Biochemist: How does a nanobody grip a surface where greasy side chains lie among charges of both signs, and every buried charge must give up its water? The target is a DUF6894 domain-containing protein from Sphingomonadaceae: MDFFCASGICSWRRRRRFGTPPEMARYYFHLHECGRIIHDDEGSELPTLDAARDRAVREARAIMSAEVAQGRLCLGCNIEVLDVRGRLAANIPFKEALALSGI

The starting nanobody, numbered sequentially rather than by an antibody scheme, is: QVQLQESGGGLVQPGGSLRLSCAASGDISSFSSMGWYRQAPGHQRELVAVKRYSGSTYYTESVKGRFTISRDNARKMVYLQMNSLKPEDTAVYYCNARLIRRVGGPLEFYSYWGQGTQVTVSS

Co-folded model of the target and the binder:
């Protein structure tokens, strides 16, 4: 806490951090796979929610690509993207990470 | 580091039965699935059966109703019970395990394979 005086008014205030990057936020990417959750305890700082969605889509596609290379594919998984307060910021079902046709 | 070792293969007459075993060394509590593949000479390796951590199973159509996969997590084992064996089941059978984990960052994928066990079905 620092003591500030401005325009004749003095008060105790929390120290402001030097300007935070306006768009960086920490997101947590929890994989829901076949009745288990693989937690992301560390999280990652990303500039936008759109960047977090893109990462979740890329992770979903990477998992599915590895399955397809071995002759199988399970579309029932999803990635939940949470913010620092534990609120759901995005949900990426695996089947929505693909453009499916011929089915 | 996980190692997989198959056993239980052999020579059997058509209509017979075999039980394959796969022993895992190391901690398998984080594995997403364990399963069996097979490869006949001159053919691509094909999926036979898989059991996921949740307990759900998949079987390729040619073995459905004849083969049963089971898993003993306490003993770090997966089994393939093969009944009503046919000559077309002749192959090297491989145990496979998949690990998906996150250690401070991106998802990591690992696939582990055993060395295989020969199953021969002939009259």
């Amino acid at each position: 806490m620092d003591f500030f005086c401005a325009s004749g008014i003095c008060s105790w205030r929390r120290r402001r951090r030097f300007g935070t990057p306006p768009e960086m936020a920490r997101y947590y990417f929890h994989l829901h796979e076949c009745g288990r959750i693989i937690h992301d305890d560390e999280g990652s700082e990303l500039p936008t929610l759109d960047a977090a969605r893109d990462r979740a889509v890329r992770e979903a596609r990477a998992i599915m690509s590895a399955e397809v290379a071995q002759g199988r594919l399970c579309l029932g998984c999803n990635i939940e993207v949470l913010d620092v307060r534990g609120r759901l910021a995005a949900n990426i079902p695996f089947k929505e990470a693909l453009a499916l046709s011929g089915i | 580091q996980v190692q997989l070792q198959e056993s239980g293969g052999g020579l059997v007459q058509p209509g017979g039965s075999l039980r394959l075993s796969c022993a895992a060394s190391g901690d398998i509590s984080s594995f997403s699935s364990m399963g069996w593949y097979r490869q006949a000479p001159g053919h691509q390796r094909e999926l036979v059966a898989v059991k996921r951590y949740s307990g759900s199973t998949y079987y390729t159509e040619s073995v459905k109703g004849r083969f049963t996969i089971s898993r003993d997590n306490a003993r770090k084992m997966v089994y393939l019970q093969m009944n009503s064996l046919k000559p077309e089941d002749t192959a090297v059978y491989y145990c496979n395990a998949r690990l998906i984990r996150r250690v401070g960052g991106p998802l990591e994928f690992y696939s582990y394979w055993g060395q295989g066990t020969q199953v021969t079905v002939s009259s």

Structural biologist: Every structure and outcome we discuss is computed, not measured. The starting design has no reliable placement on the target.

Biochemist: What does Arg102Leu do, in the binder's CDR3?

Structural biologist: Arg102 has no known partner, and the edit is predicted to weaken binding. The placement stays uncertain, so contacts cannot explain why.

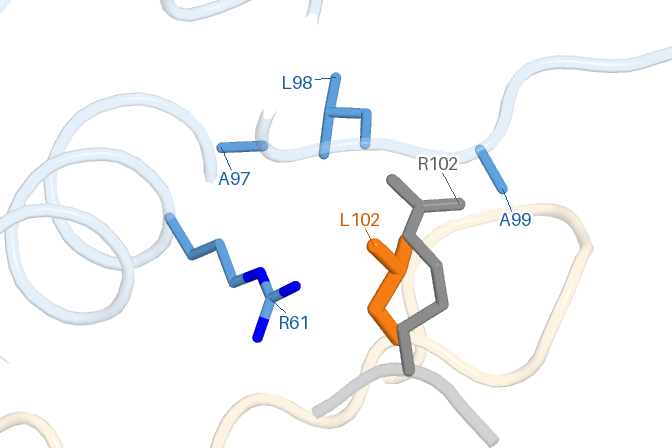
Arg102Leu near target Arg61 and Leu98, with the old binder overlaid on the new pose, the old side chain gray, the new one orange and target residues blue. Throughout, dashed lines are the polar contacts of just the one model drawn; some don't hold up in repeat predictions, and the text doesn't count them.

Biochemist: And Ser32Val+Ile100Pro, in CDR1 and CDR3?

Structural biologist: Neither original residue has dependable contacts. Predicted affinity falls, again without a trustworthy pose, and we keep the starting design.

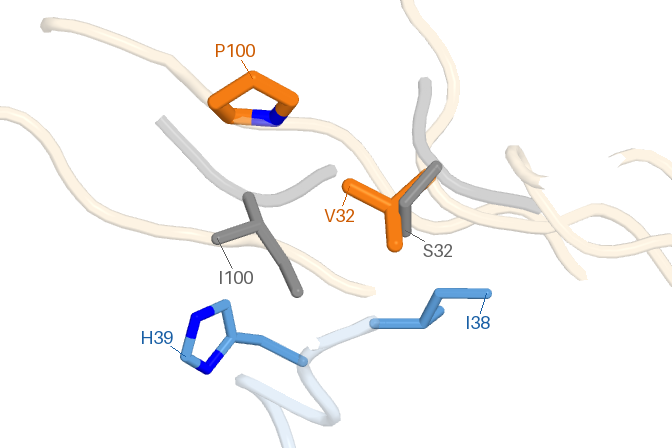
Ser32Val+Ile100Pro near target Ile38 and His39, with the old binder overlaid on the new pose.

Biochemist: What about Leu107Phe, in CDR3?

Structural biologist: Leu107 has no assignable contacts either. Predicted binding is greatly improved, and this mutant becomes the current lead. Phe107 nestles against target Phe29, His30, Leu31, Ile38, Glu59, Ile63 and Ile79, while its backbone hydrogen-bonds to Glu59. The broad ring probably fills a largely hydrophobic pocket between strands and helix, anchoring the loop.

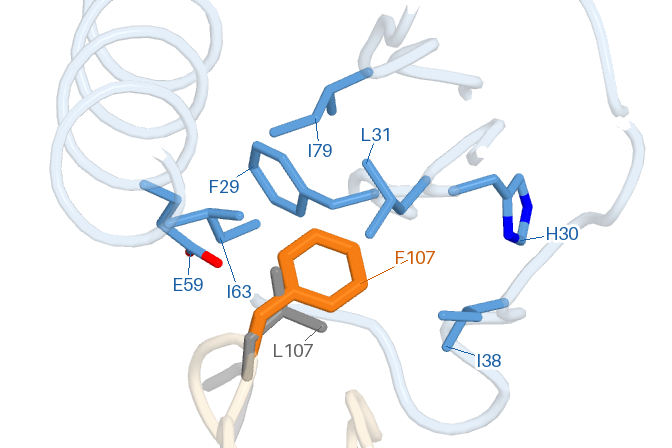
Leu107Phe with target Phe29, His30, Leu31, Ile38, Glu59, Ile63 and Ile79.

Biochemist: How does Arg52Tyr+Ser54Ile fare in CDR2?

Structural biologist: Both original residues rest against target Cys34. The pair is predicted to be deleterious. The nanobody shifts, bringing Tyr52 onto target Arg58 and Ile54 onto target Arg61, and Phe107 loses touch with target His30. The shift may disturb the anchor, but neither edit can be singled out.

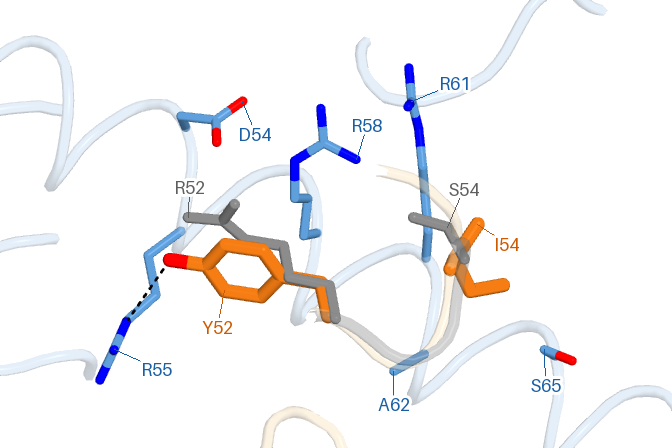
Arg52Tyr+Ser54Ile near target Arg58 and Arg61, with the old binder overlaid on the new pose.

Biochemist: And Leu99Ile+Phe107Leu, both in CDR3?

Structural biologist: Leu99 makes no consistent contact, while Phe107 occupies the pocket. Predicted affinity falls sharply, and the pose becomes uncertain. Losing the ring is the likely cause, since Leu107Phe alone establishes the pose.

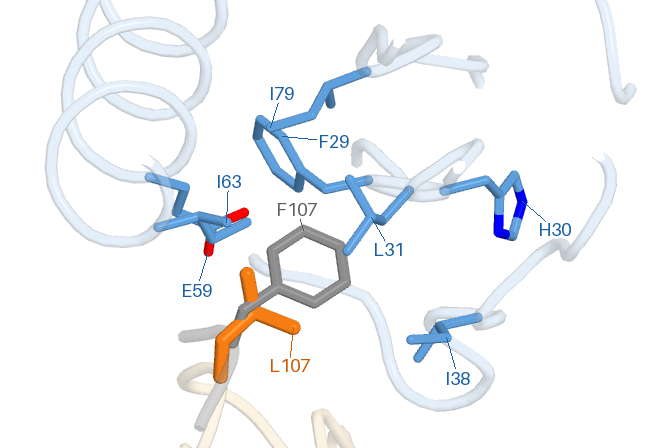
Phe107Leu with the target pocket around Phe29, Leu31 and Ile63.

Biochemist: What happens with Arg98Val, in CDR3?

Structural biologist: Arg98 presses against target Arg72, positive beside positive. The edit is predicted to strengthen binding greatly and joins the current lead. Val98 only grazes target Gln70 and Arg72, while binder Ser32 gains a hydrogen bond to target Arg36. Relief of repulsion and crowding is plausible, although binder Arg52 now lies near Arg72.

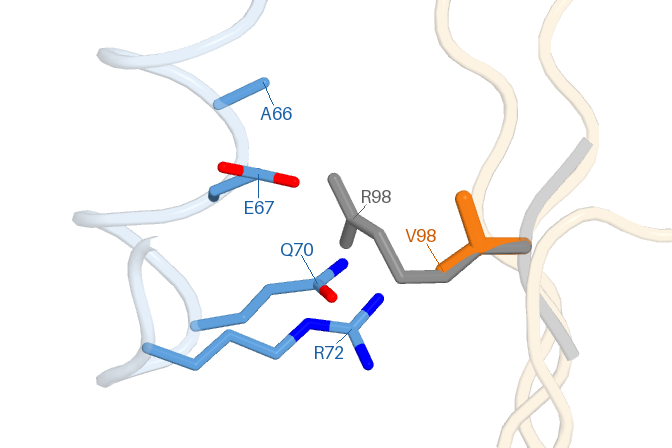
Arg98Val with target Gln70 and Arg72.

Biochemist: Take Ser33Arg+Pro106Met, in CDR1 and CDR3.

Structural biologist: Binder Ser33 hydrogen-bonds to target Arg72, and Pro106 lies against target Glu59. Predicted binding is reduced. Arg33 forms salt bridges with target Glu33 and Glu67 but brings positive charge beside Arg72, and Met106 scarcely reaches Glu59. The Ser32 hydrogen bond to Arg36 also disappears. These costs may outweigh the bridges.

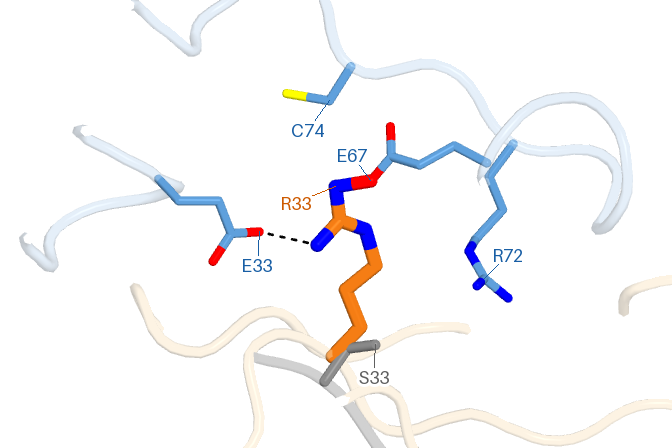
Ser33Arg with target Glu33, Glu67 and Arg72.

Biochemist: And Val98Glu?

Structural biologist: Val98 just brushes target Gln70 and Arg72. The edit is predicted to weaken binding. Glu98 does form a salt bridge with Arg72, but binder Ser33 loses its bond to that arginine, and binder Phe109 and Ser111 lose Gln70. Since valine outdoes both charges here, a compact, neutral side chain seems to fit best.

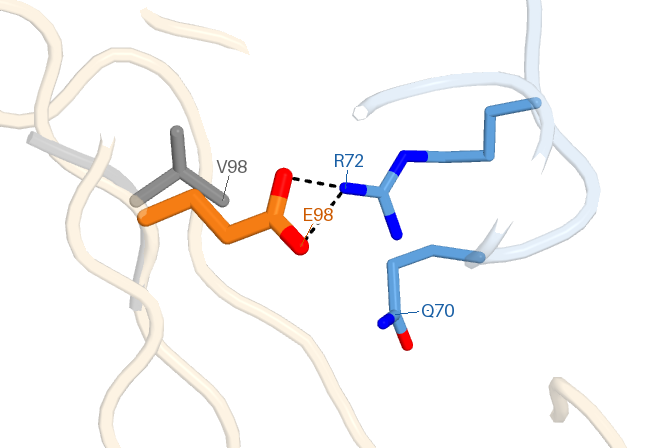
Val98Glu with target Gln70 and Arg72.

Biochemist: What of Arg102Tyr+Ser111Lys, in CDR3?

Structural biologist: Arg102 now lies on target Phe29 and forms salt bridges with Asp40 and Glu59, despite nearby Arg55. Ser111 hydrogen-bonds to target Gln70. Predicted affinity falls steeply, and no reliable pose remains. Losing the bridges could be responsible, as could placing lysine near target Arg72.

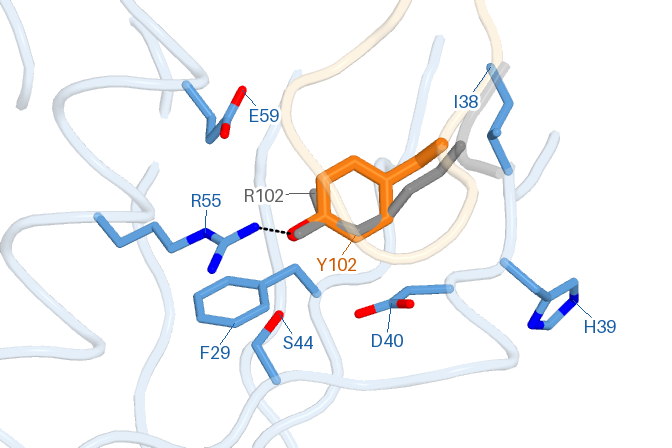
Arg102Tyr with target Phe29, Asp40, Arg55 and Glu59.

Biochemist: And Ile100Thr?

Structural biologist: Ile100 sits against target Leu31 and Ile38. The change is predicted to be deleterious. Thr100 keeps both contacts and adds a hydrogen bond to target Glu33, which apparently does not repay putting a smaller, more polar side chain on a greasy patch.

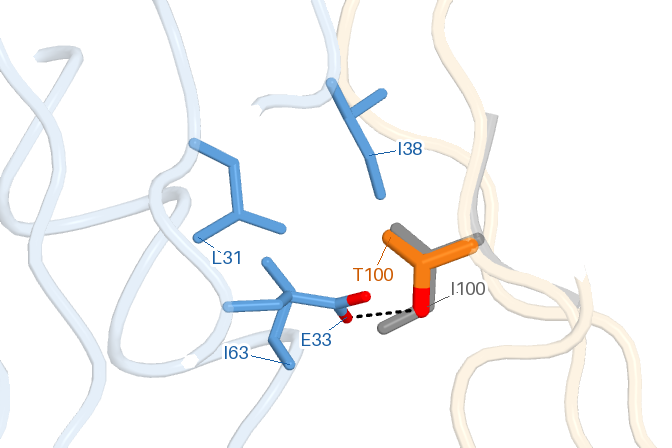
Ile100Thr with target Leu31, Glu33 and Ile38.

Biochemist: How about Phe109Leu+Ser111Asp, in CDR3?

Structural biologist: Phe109 covers Ala66, Glu67 and Gln70 on the target helix, and Ser111 bonds to Gln70. Predicted affinity rises, and both edits enter the current lead. Leu109 touches only Ala66, while Asp111 forms a salt bridge with target Arg72. Framework Tyr37 replaces binder Ser33 as a hydrogen-bond partner of Arg72. The bridge is an attractive explanation, though neither edit is tested alone.

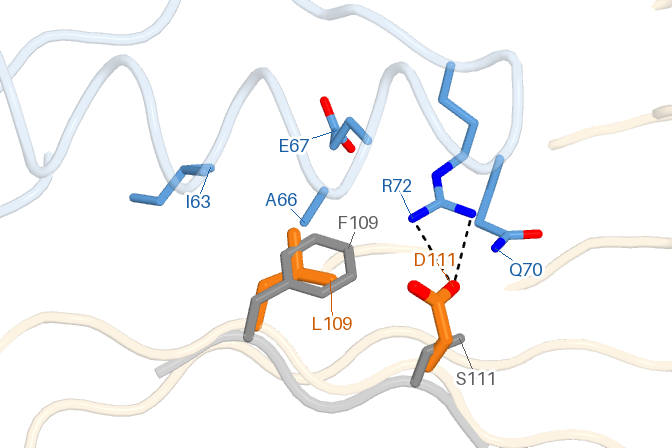
Phe109Leu+Ser111Asp with target Ala66, Glu67, Gln70 and Arg72.

Biochemist: What does Tyr53Asn do in CDR2?

Structural biologist: Tyr53 leans on target Arg36. Predicted binding is essentially unchanged, so the current lead stands. Asn53 hardly touches Arg36, suggesting that this contact contributes little.

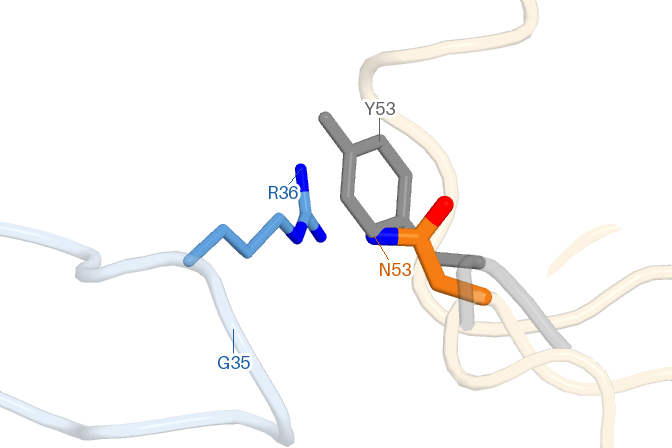
Tyr53Asn with target Gly35 and Arg36.

Biochemist: And Asp111Pro?

Structural biologist: Asp111 pairs with target Arg72. This edit is predicted to weaken binding severely. Pro111 merely skims target Gln70, and framework Tyr37 and Trp113 stop packing against that glutamine. Proline removes the charge and restricts the backbone, so both the bridge and the loop's shape may matter.

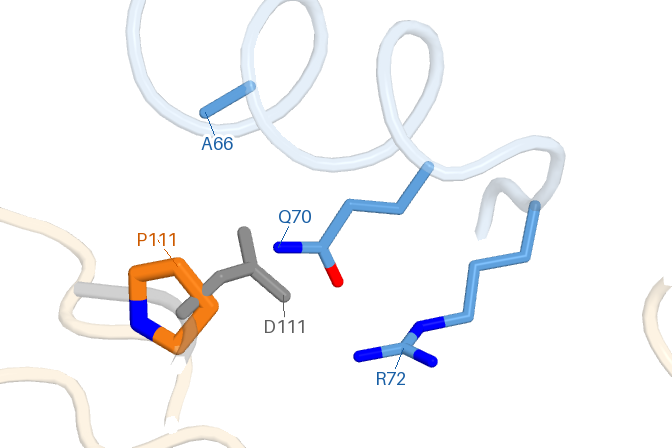
Asp111Pro with target Ala66, Gln70 and Arg72.

Biochemist: What about Tyr53Trp?

Structural biologist: Starting again from tyrosine against target Arg36, the edit is predicted to be neutral and is not kept. Trp53 covers target Gly35 as well, but this position appears indifferent to size.

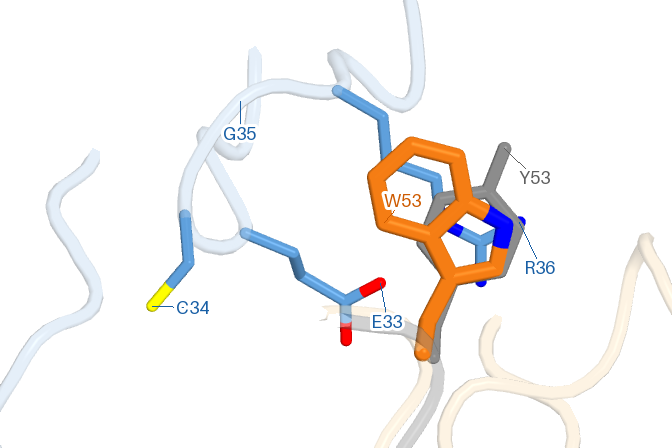
Tyr53Trp with target Gly35 and Arg36.

Biochemist: And Pro106Glu?

Structural biologist: Pro106 rests on target Glu59. Predicted affinity stays about level, and proline remains. Glu106 makes only glancing contact with Glu59, perhaps keeping the two negative charges apart.

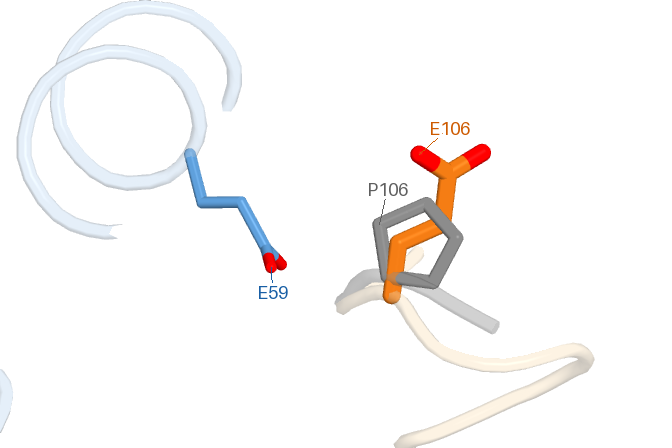
Pro106Glu with target Glu59.

Biochemist: How does Ser54Asn fare?

Structural biologist: Ser54 touches target Cys34. Predicted binding is about the same, so serine stays. Asn54 keeps that contact, and either small polar residue seems adequate.

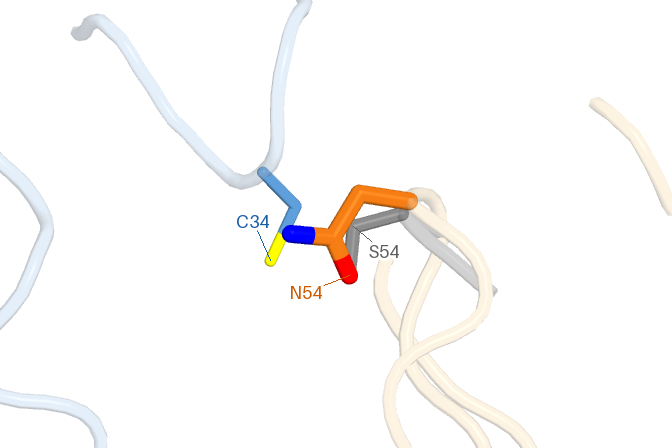
Ser54Asn with target Cys34.

Biochemist: Consider Pro106Phe+Asp111Arg.

Structural biologist: Pro106 contacts target Glu59, and Asp111 bridges to target Arg72. Predicted binding is reduced. Phe106 lies on target Arg55 and Glu59. Arg111 reaches the target's Ala66 backbone, Glu67 and Gln70, but sits near Arg72, and binder Arg52 loses its own salt bridge with Glu67. The charge reversal probably costs more than the new contacts return, though Phe106 may share the blame.

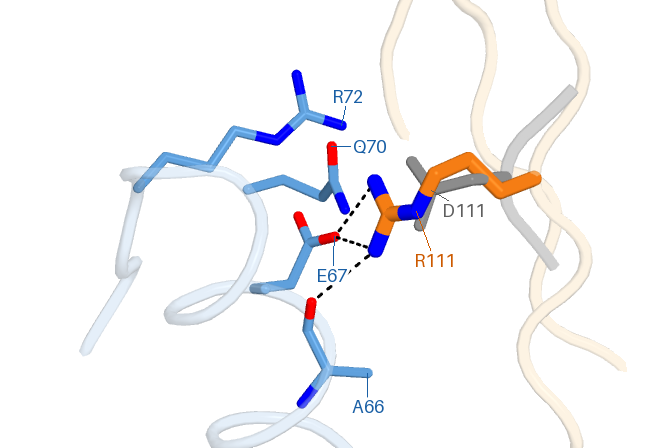
Asp111Arg with target Ala66, Glu67, Gln70 and Arg72.

Biochemist: And Phe107Leu+Asp111Ser?

Structural biologist: Phe107 fills the pocket, and Asp111 holds target Arg72. Together the edits are predicted to be strongly deleterious. Leu107 retains target Leu31, Glu59 and Ile63 and the backbone hydrogen bond, but loses Phe29, His30, Ile38 and Ile79. Ser111 finds no stable partner. An underfilled pocket and a missing bridge probably both contribute.

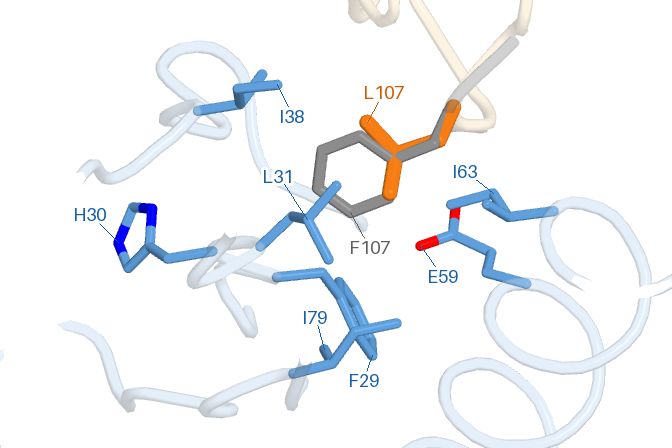
Phe107Leu with target Phe29, His30, Leu31, Ile38, Glu59, Ile63 and Ile79.

Biochemist: Which design comes out best?

Structural biologist: The one carrying Arg98Val+Leu107Phe+Phe109Leu+Ser111Asp. It has a confidently modelled interface, and its predicted binding is far stronger than the starting design's. Its sequence is: QVQLQESGGGLVQPGGSLRLSCAASGDISSFSSMGWYRQAPGHQRELVAVKRYSGSTYYTESVKGRFTISRDNARKMVYLQMNSLKPEDTAVYYCNAVLIRRVGGPFELYDYWGQGTQVTVSS

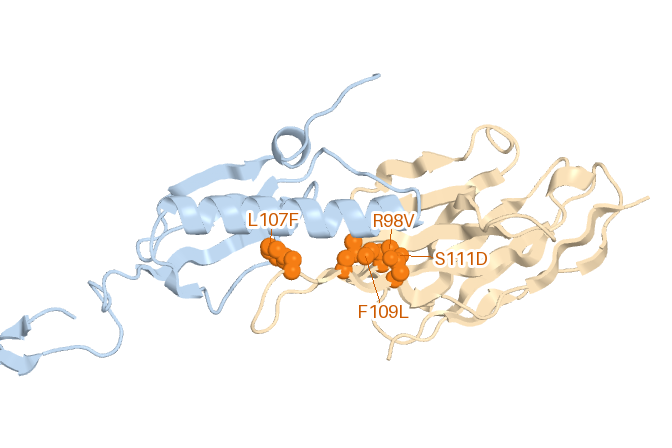
The whole final complex, with the target pale blue, the binder pale orange and side chains that differ from the start as orange spheres.

Biochemist: So what does this target want from a binder?

Structural biologist: The predictions favor phenylalanine at binder position 107, filling the pocket around target Phe29, Leu31 and Ile63, with hydrophobic Ile100 covering target Leu31 and Ile38. They favor keeping Arg102 opposite target Asp40 and Glu59. Near target Arg72, they prefer compact, neutral valine at binder position 98 and aspartate at 111, the latter together with Leu109. Binder positions 53, 54 and 106 tolerate the single edits tried.

They disfavor shrinking the aromatic anchor, making position 100 polar, putting proline at 111 and adding positive charge beside target Arg72. A new salt bridge or hydrogen bond is not enough by itself, and seems to help only where it leaves the surrounding interface largely intact.